# Reshaping a minibinder for a RecQ zinc-binding domain

Let's begin with a phenylalanine, whose aromatic ring projects from a strand of our target, the ATP-dependent DNA helicase RecQ zinc-binding domain-containing protein of Rhizophagus irregularis. Facing it is a 67-residue minibinder. Every structure and outcome here is a computed prediction, and real binding may differ.

Our target: MQYYSWAGDEEALPCEKCDNCLHRQSHCPIIQDARQDALYMLRVIDAVTNYMKNNNENTTRDDIVQVFCRSKNASVIKKNLNHLDIYKENYNRILKRQEEVAYLLENLVIRDLVEVKFKLSKPTPTSQITCNLIYIGVTENAVERANIGSWIYSVRSRQK

Our starting binder: MSFRRIILDKEELEEARKELLKEPDPDSAVLEVRENGRWVEVSLSASEFLRRLLRNGTIIFRVRARQ

That ring is the target's F118, covered at first by the binder's I6, L50 and L53. Nearby, the binder's fourth strand pairs with the target's backbone at I129 and C131. Each design mutates the best binder so far, which we call the template.

## R to N at position 51, N to K at position 56

With R to N at 51 and N to K at 56, predicted affinity is about unchanged. Both second-helix positions only graze the target, at E106 and R61 respectively, before and after. The binder shifts and its T58 loses a hydrogen bond to target C131. We keep our template.

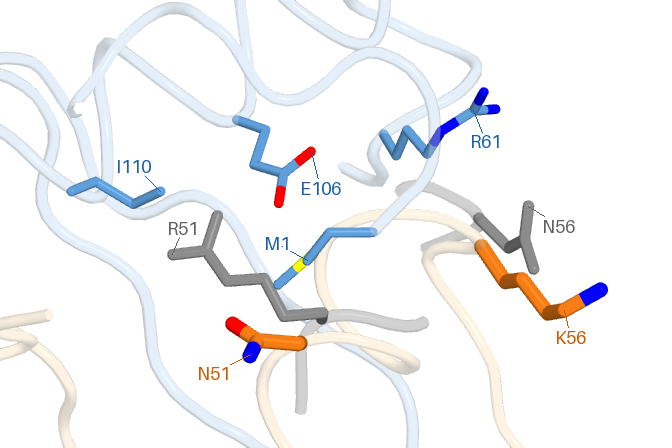
R to N at 51 and N to K at 56, with old side chains gray, new ones orange, and target M1, R61, E106 and I110 blue. Each close-up shows one of several predicted models, with close polar atoms joined by dashes; some don't hold up in repeat predictions, and the text doesn't count them.

## I to M at position 6, P to N at position 24

Combine I to M at 6 with P to N at 24, and computed binding goes up. In the first strand, isoleucine rests against target V109 and F118, whereas methionine merely brushes F118. Loop position 24 has no lasting contact either way. The contacts don't explain the gain, and we can't credit either mutation alone. Both enter the template.

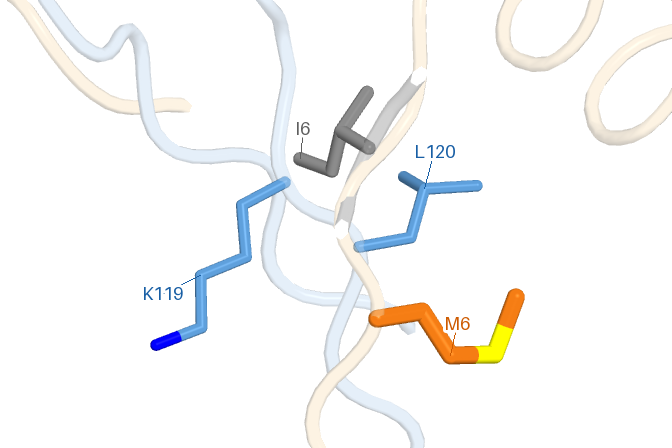
I to M at 6, with the old binder overlaid on the new pose, beside target K119 and L120.

## R to E at position 5, L to R at position 20

Pairing R to E at 5 with L to R at 20 is predicted to diminish binding. First-strand R5 has no stable partner in this template, and glutamate puts a negative charge near target E115. In the first helix, position 20 loses its packing against target I129 as the binder shifts. Either change could be responsible.

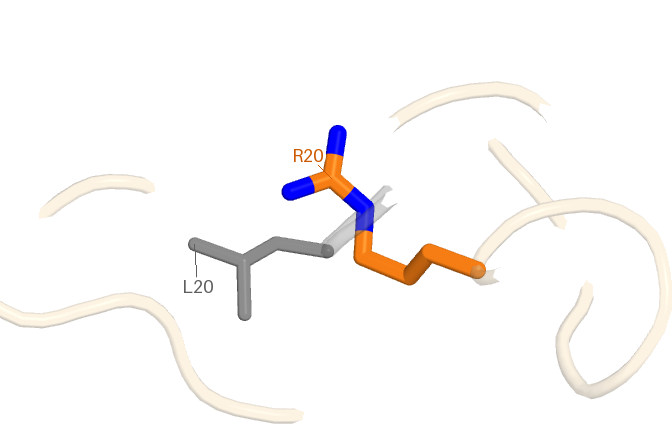
L to R at 20, with the old binder overlaid on the new pose.

## L to R at position 20, G to D at position 57

L to R at 20, now with G to D at 57, comes out far behind in the prediction, with no reliable placement of the binder. The template's L20 touches target I129, and its loop residue G57 hydrogen-bonds to target L133, backbone to backbone. That loop may need glycine's flexibility, but we can't separate the mutations.

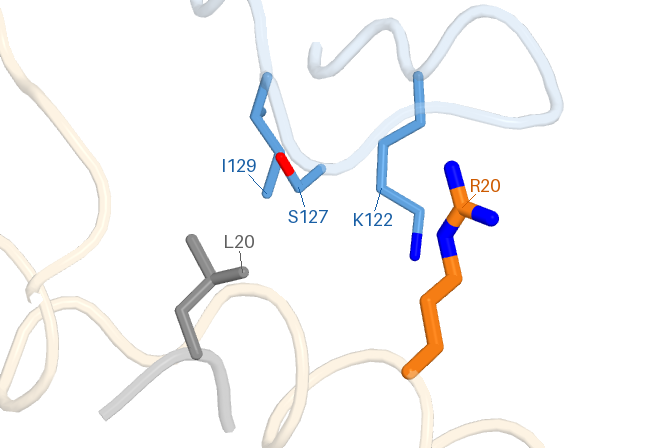
L to R at 20, overlaid on the earlier pose, with target K122, S127 and I129.

## D to A at position 9

D to A at 9 leaves computed binding about level. The pose shifts, and this loop residue goes from skimming target F118 to nestling against it, without evident benefit. Aspartate stays.

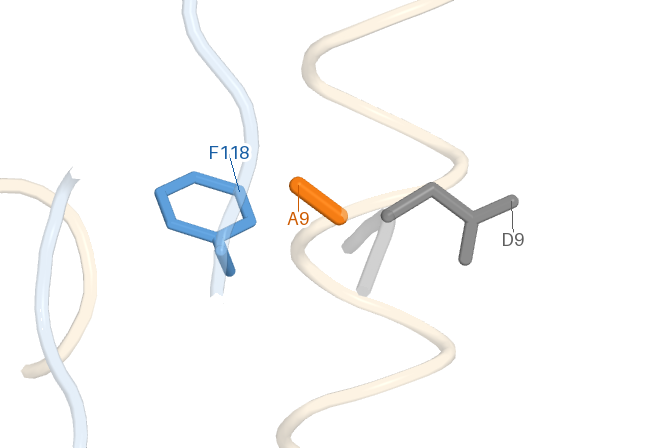
D to A at 9, with the old binder overlaid on the new pose, beside target F118.

## L to I at position 13, R to E at position 62

With L to I at 13 and R to E at 62, predicted affinity is far lower, and the pose becomes uncertain. In the template, first-helix L13 leans on target F118, while fourth-strand R62 grazes target S127 and Q128. Altered packing, reversed charge or both could be the cause.

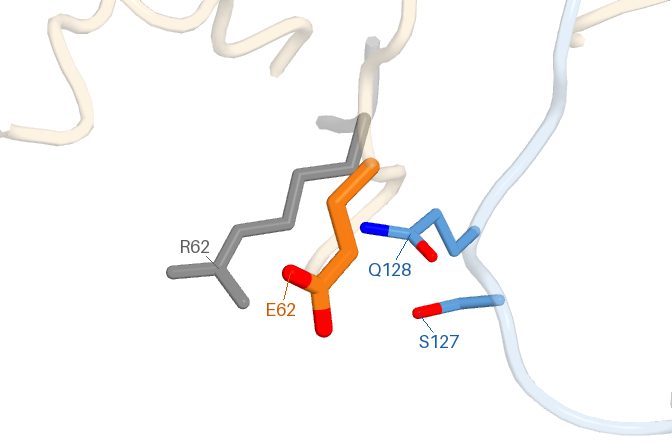
R to E at 62, with target S127 and Q128.

## E to K at position 12

E to K at 12 makes little difference to predicted binding. Either side chain only brushes target L120 from the first helix, so charge seems unimportant here. The template stands.

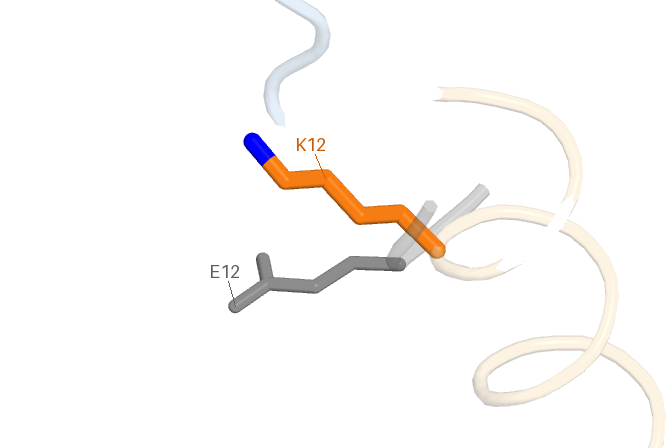
A close view of E to K at 12.

## L to D at position 20

Make L to D at 20 alone, and computed binding goes down. Leucine's packing against target I129 gives way to glancing contacts with K122, S127 and I129. A short, charged side chain is probably a poor partner for that greasy isoleucine.

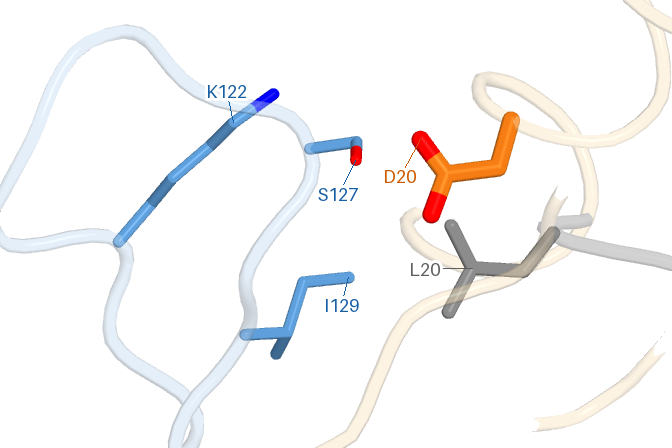
L to D at 20, with target K122, S127 and I129.

## F to I at position 61

F to I at 61 comes out behind in the prediction. This fourth-strand residue keeps its backbone hydrogen bond to target I129 but stops packing against it, suggesting that the ring matters. The binder shifts and its D9 settles against target F118, without making up the loss.

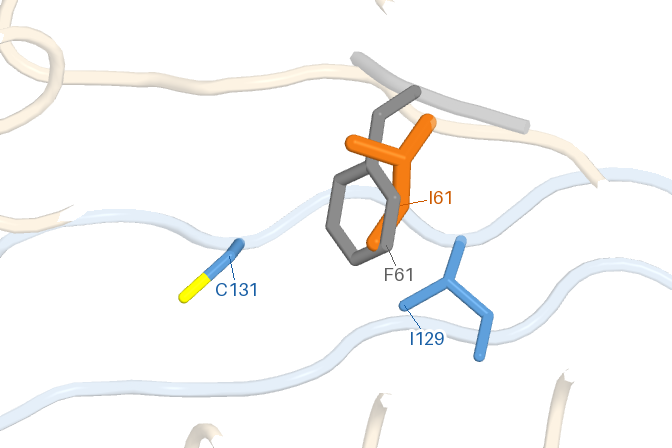
F to I at 61, with target I129 and C131.

## N to D at position 56

N to D at 56 is predicted to boost binding. Both residues make only light contact with target R61, and binder T58 loses its hydrogen bond to target C131, so the contacts offer no clear explanation. Longer-range attraction between aspartate and arginine is plausible. We carry D56 forward.

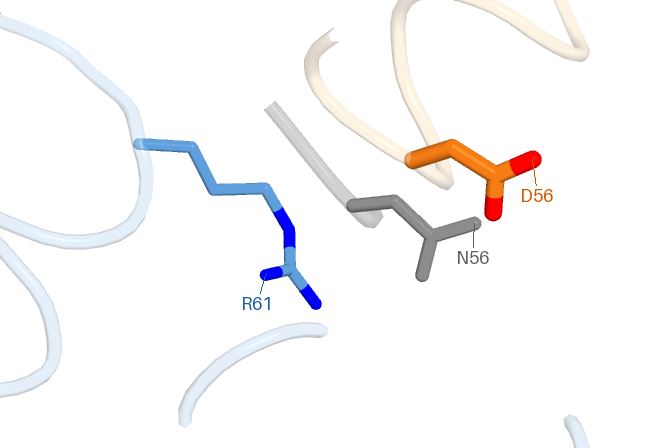
N to D at 56, with target R61.

## F to L at position 61

For F to L at 61, predicted affinity is lower. The template's ring lies against target L120 and I129, while leucine retains only the backbone bond to I129. Being hydrophobic is apparently not enough.

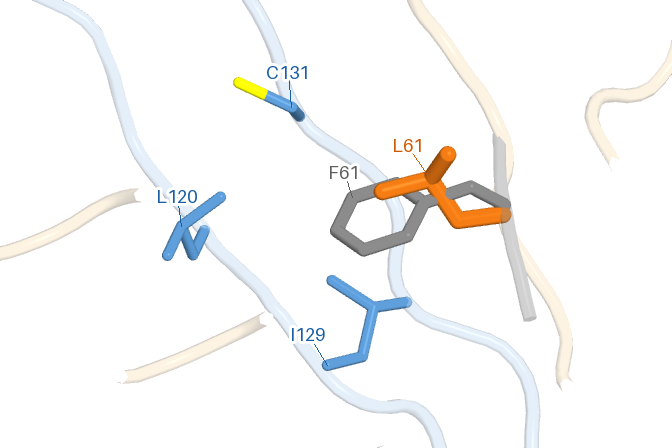
F to L at 61, with target L120, I129 and C131.

## R to N at position 52

With R to N at 52, computed binding goes down sharply, and no dependable pose emerges. This second-helix arginine has no persistent target contact, so the interface doesn't tell us why. Perhaps it supports the binder's own fold.

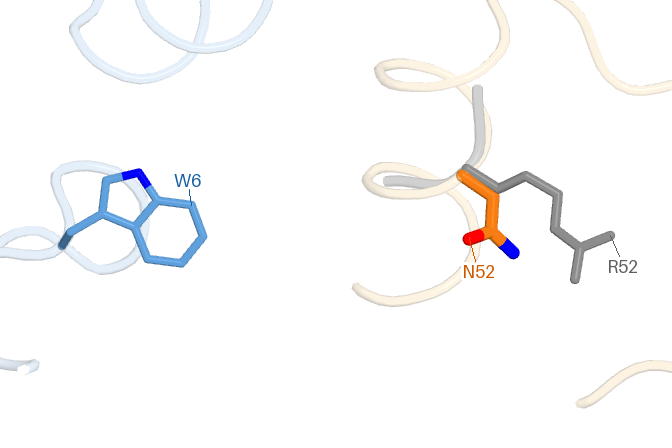
R to N at 52, with target W6.

## I to L at position 59

I to L at 59 is predicted to diminish binding. Its backbone bond to target C131 survives, but binder F49 comes away from C131, and binder F61 from target L120. Isoleucine branches close to the backbone, which suits strands and may help position these neighbors.

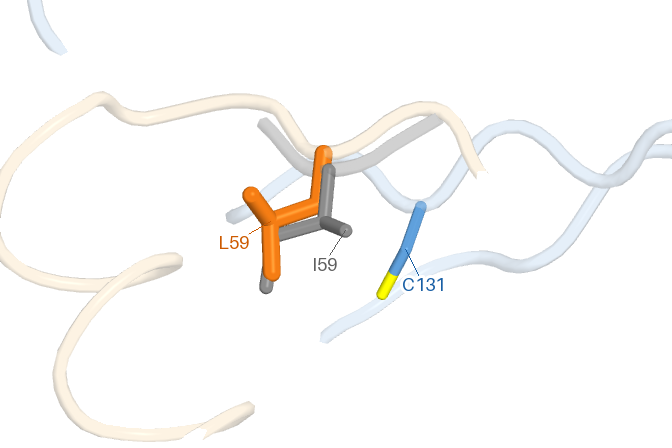
I to L at 59, with target C131.

## F to P at position 61

F to P at 61 falls far behind in the prediction. Proline contacts target I129 and T130, but loses the packing against L120 and, having no amide hydrogen, the backbone bond to I129. Broken strand pairing probably adds to the cost of losing the ring. The binder shifts, trading contacts elsewhere: its A16 reaches target L120, while its M1 releases target E115 and V116.

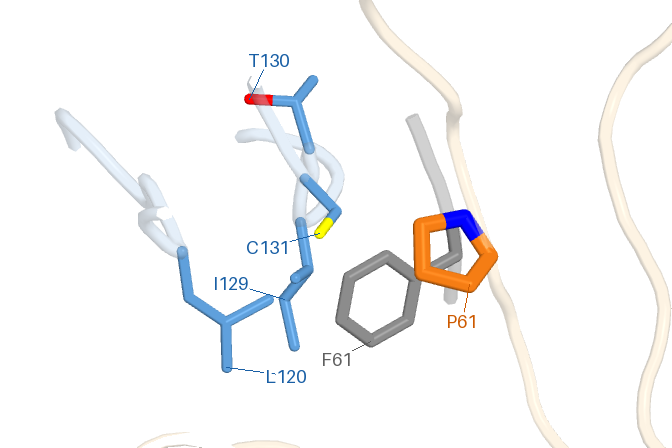
F to P at 61, with target L120, I129, T130 and C131.

## R to Q at position 52

With R to Q at 52, predicted affinity is far lower. Neither residue steadily engages the target, leaving the drop unexplained. Glutamate suits helices better than asparagine, so helix preference alone is unlikely to account for both results.

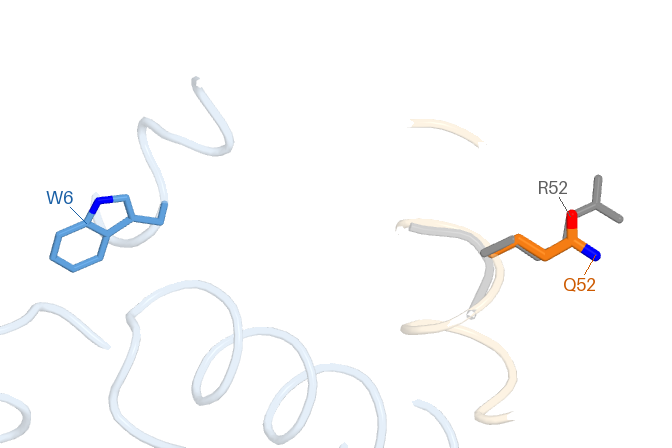
R to Q at 52, with target W6.

## F to D at position 61

F to D at 61 is predicted to diminish binding greatly, and the binder can't be placed with confidence. A carboxylate is presumably costly where the ring meets the target's nonpolar L120 and I129.

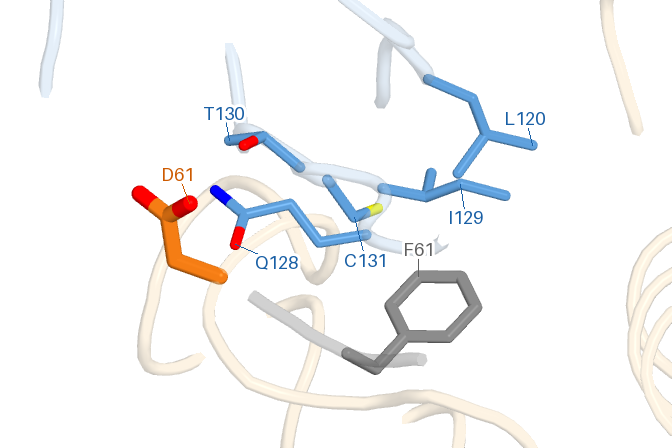
F to D at 61, overlaid on the earlier pose, with target L120 and Q128 through C131.

## L to W at position 53

Change L to W at 53, and computed binding goes down steeply, leaving no trustworthy pose. Leucine reaches from the second helix to target C131, N132 and L133. Tryptophan is probably too bulky for that space.

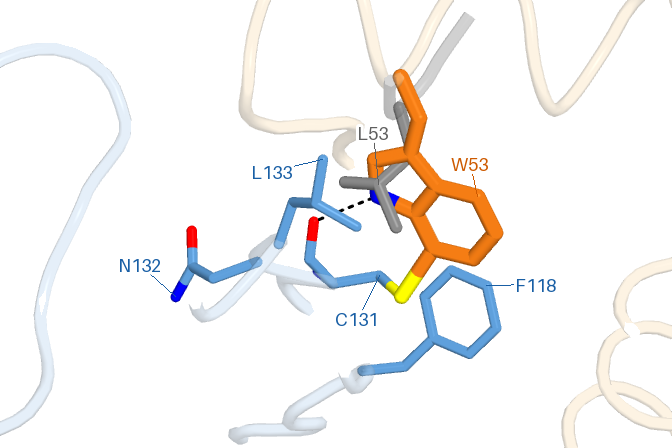
L to W at 53, with target F118, C131, N132 and L133.

## R to S at position 5

R to S at 5 comes out ahead in the prediction and joins the template. Arginine has no lasting contact, and serine only skims target K119, L120 and S121, but the pose shifts. The binder's R4 and M6 gain backbone bonds to target K122 and L120, and its I7 meets target K117. In exchange, its M1 and F3 release target E115, V116 and V109. The smaller side chain may permit this new strand pairing.

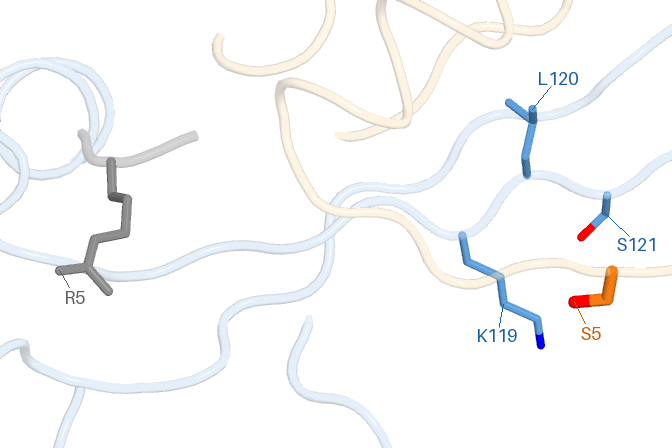
R to S at 5, with the old binder overlaid on the new pose, beside target K119, L120 and S121.

## What this target wants

Our best design carries I to M at 6, P to N at 24, N to D at 56 and R to S at 5. Its predicted affinity is far higher than the starting binder's, and its interface is confidently modelled.

Its sequence: MSFRSMILDKEELEEARKELLKENDPDSAVLEVRENGRWVEVSLSASEFLRRLLRDGTIIFRVRARQ

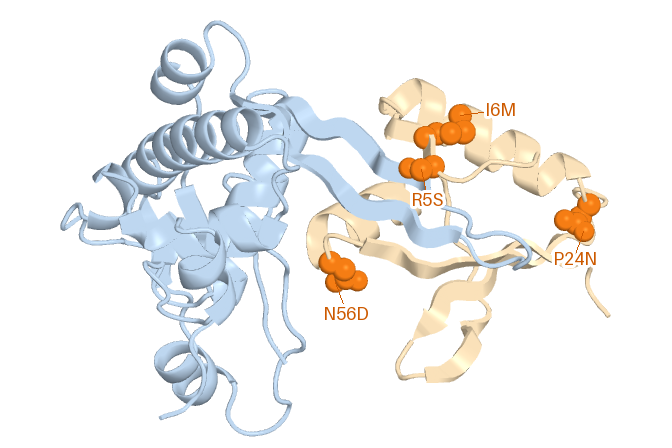
The final complex, with the target pale blue, the binder pale orange and the mutated side chains as orange spheres.

The predictions favor backbone pairing along two stretches. Binder positions 4, 6 and 8 bond to target K122, L120 and F118, while 57, 59 and 61 bond to target L133, C131 and I129.

Around those bonds, they favor well-fitted nonpolar side chains: phenylalanine at 61 against target L120 and I129, leucine at 20 against I129, leucine at 53 against F118 and C131, and isoleucine at 59. Binder leucines 13, 50 and 54 extend that surface, though none is tested alone. At the edges, they prefer a small serine at 5 and an acidic residue at 56.

Finally, the predictions argue against aspartate at 20, tryptophan's bulk at 53, giving up the ring at 61, especially for proline or aspartate, and replacing the binder's R52, even though it has no regular contact with the target.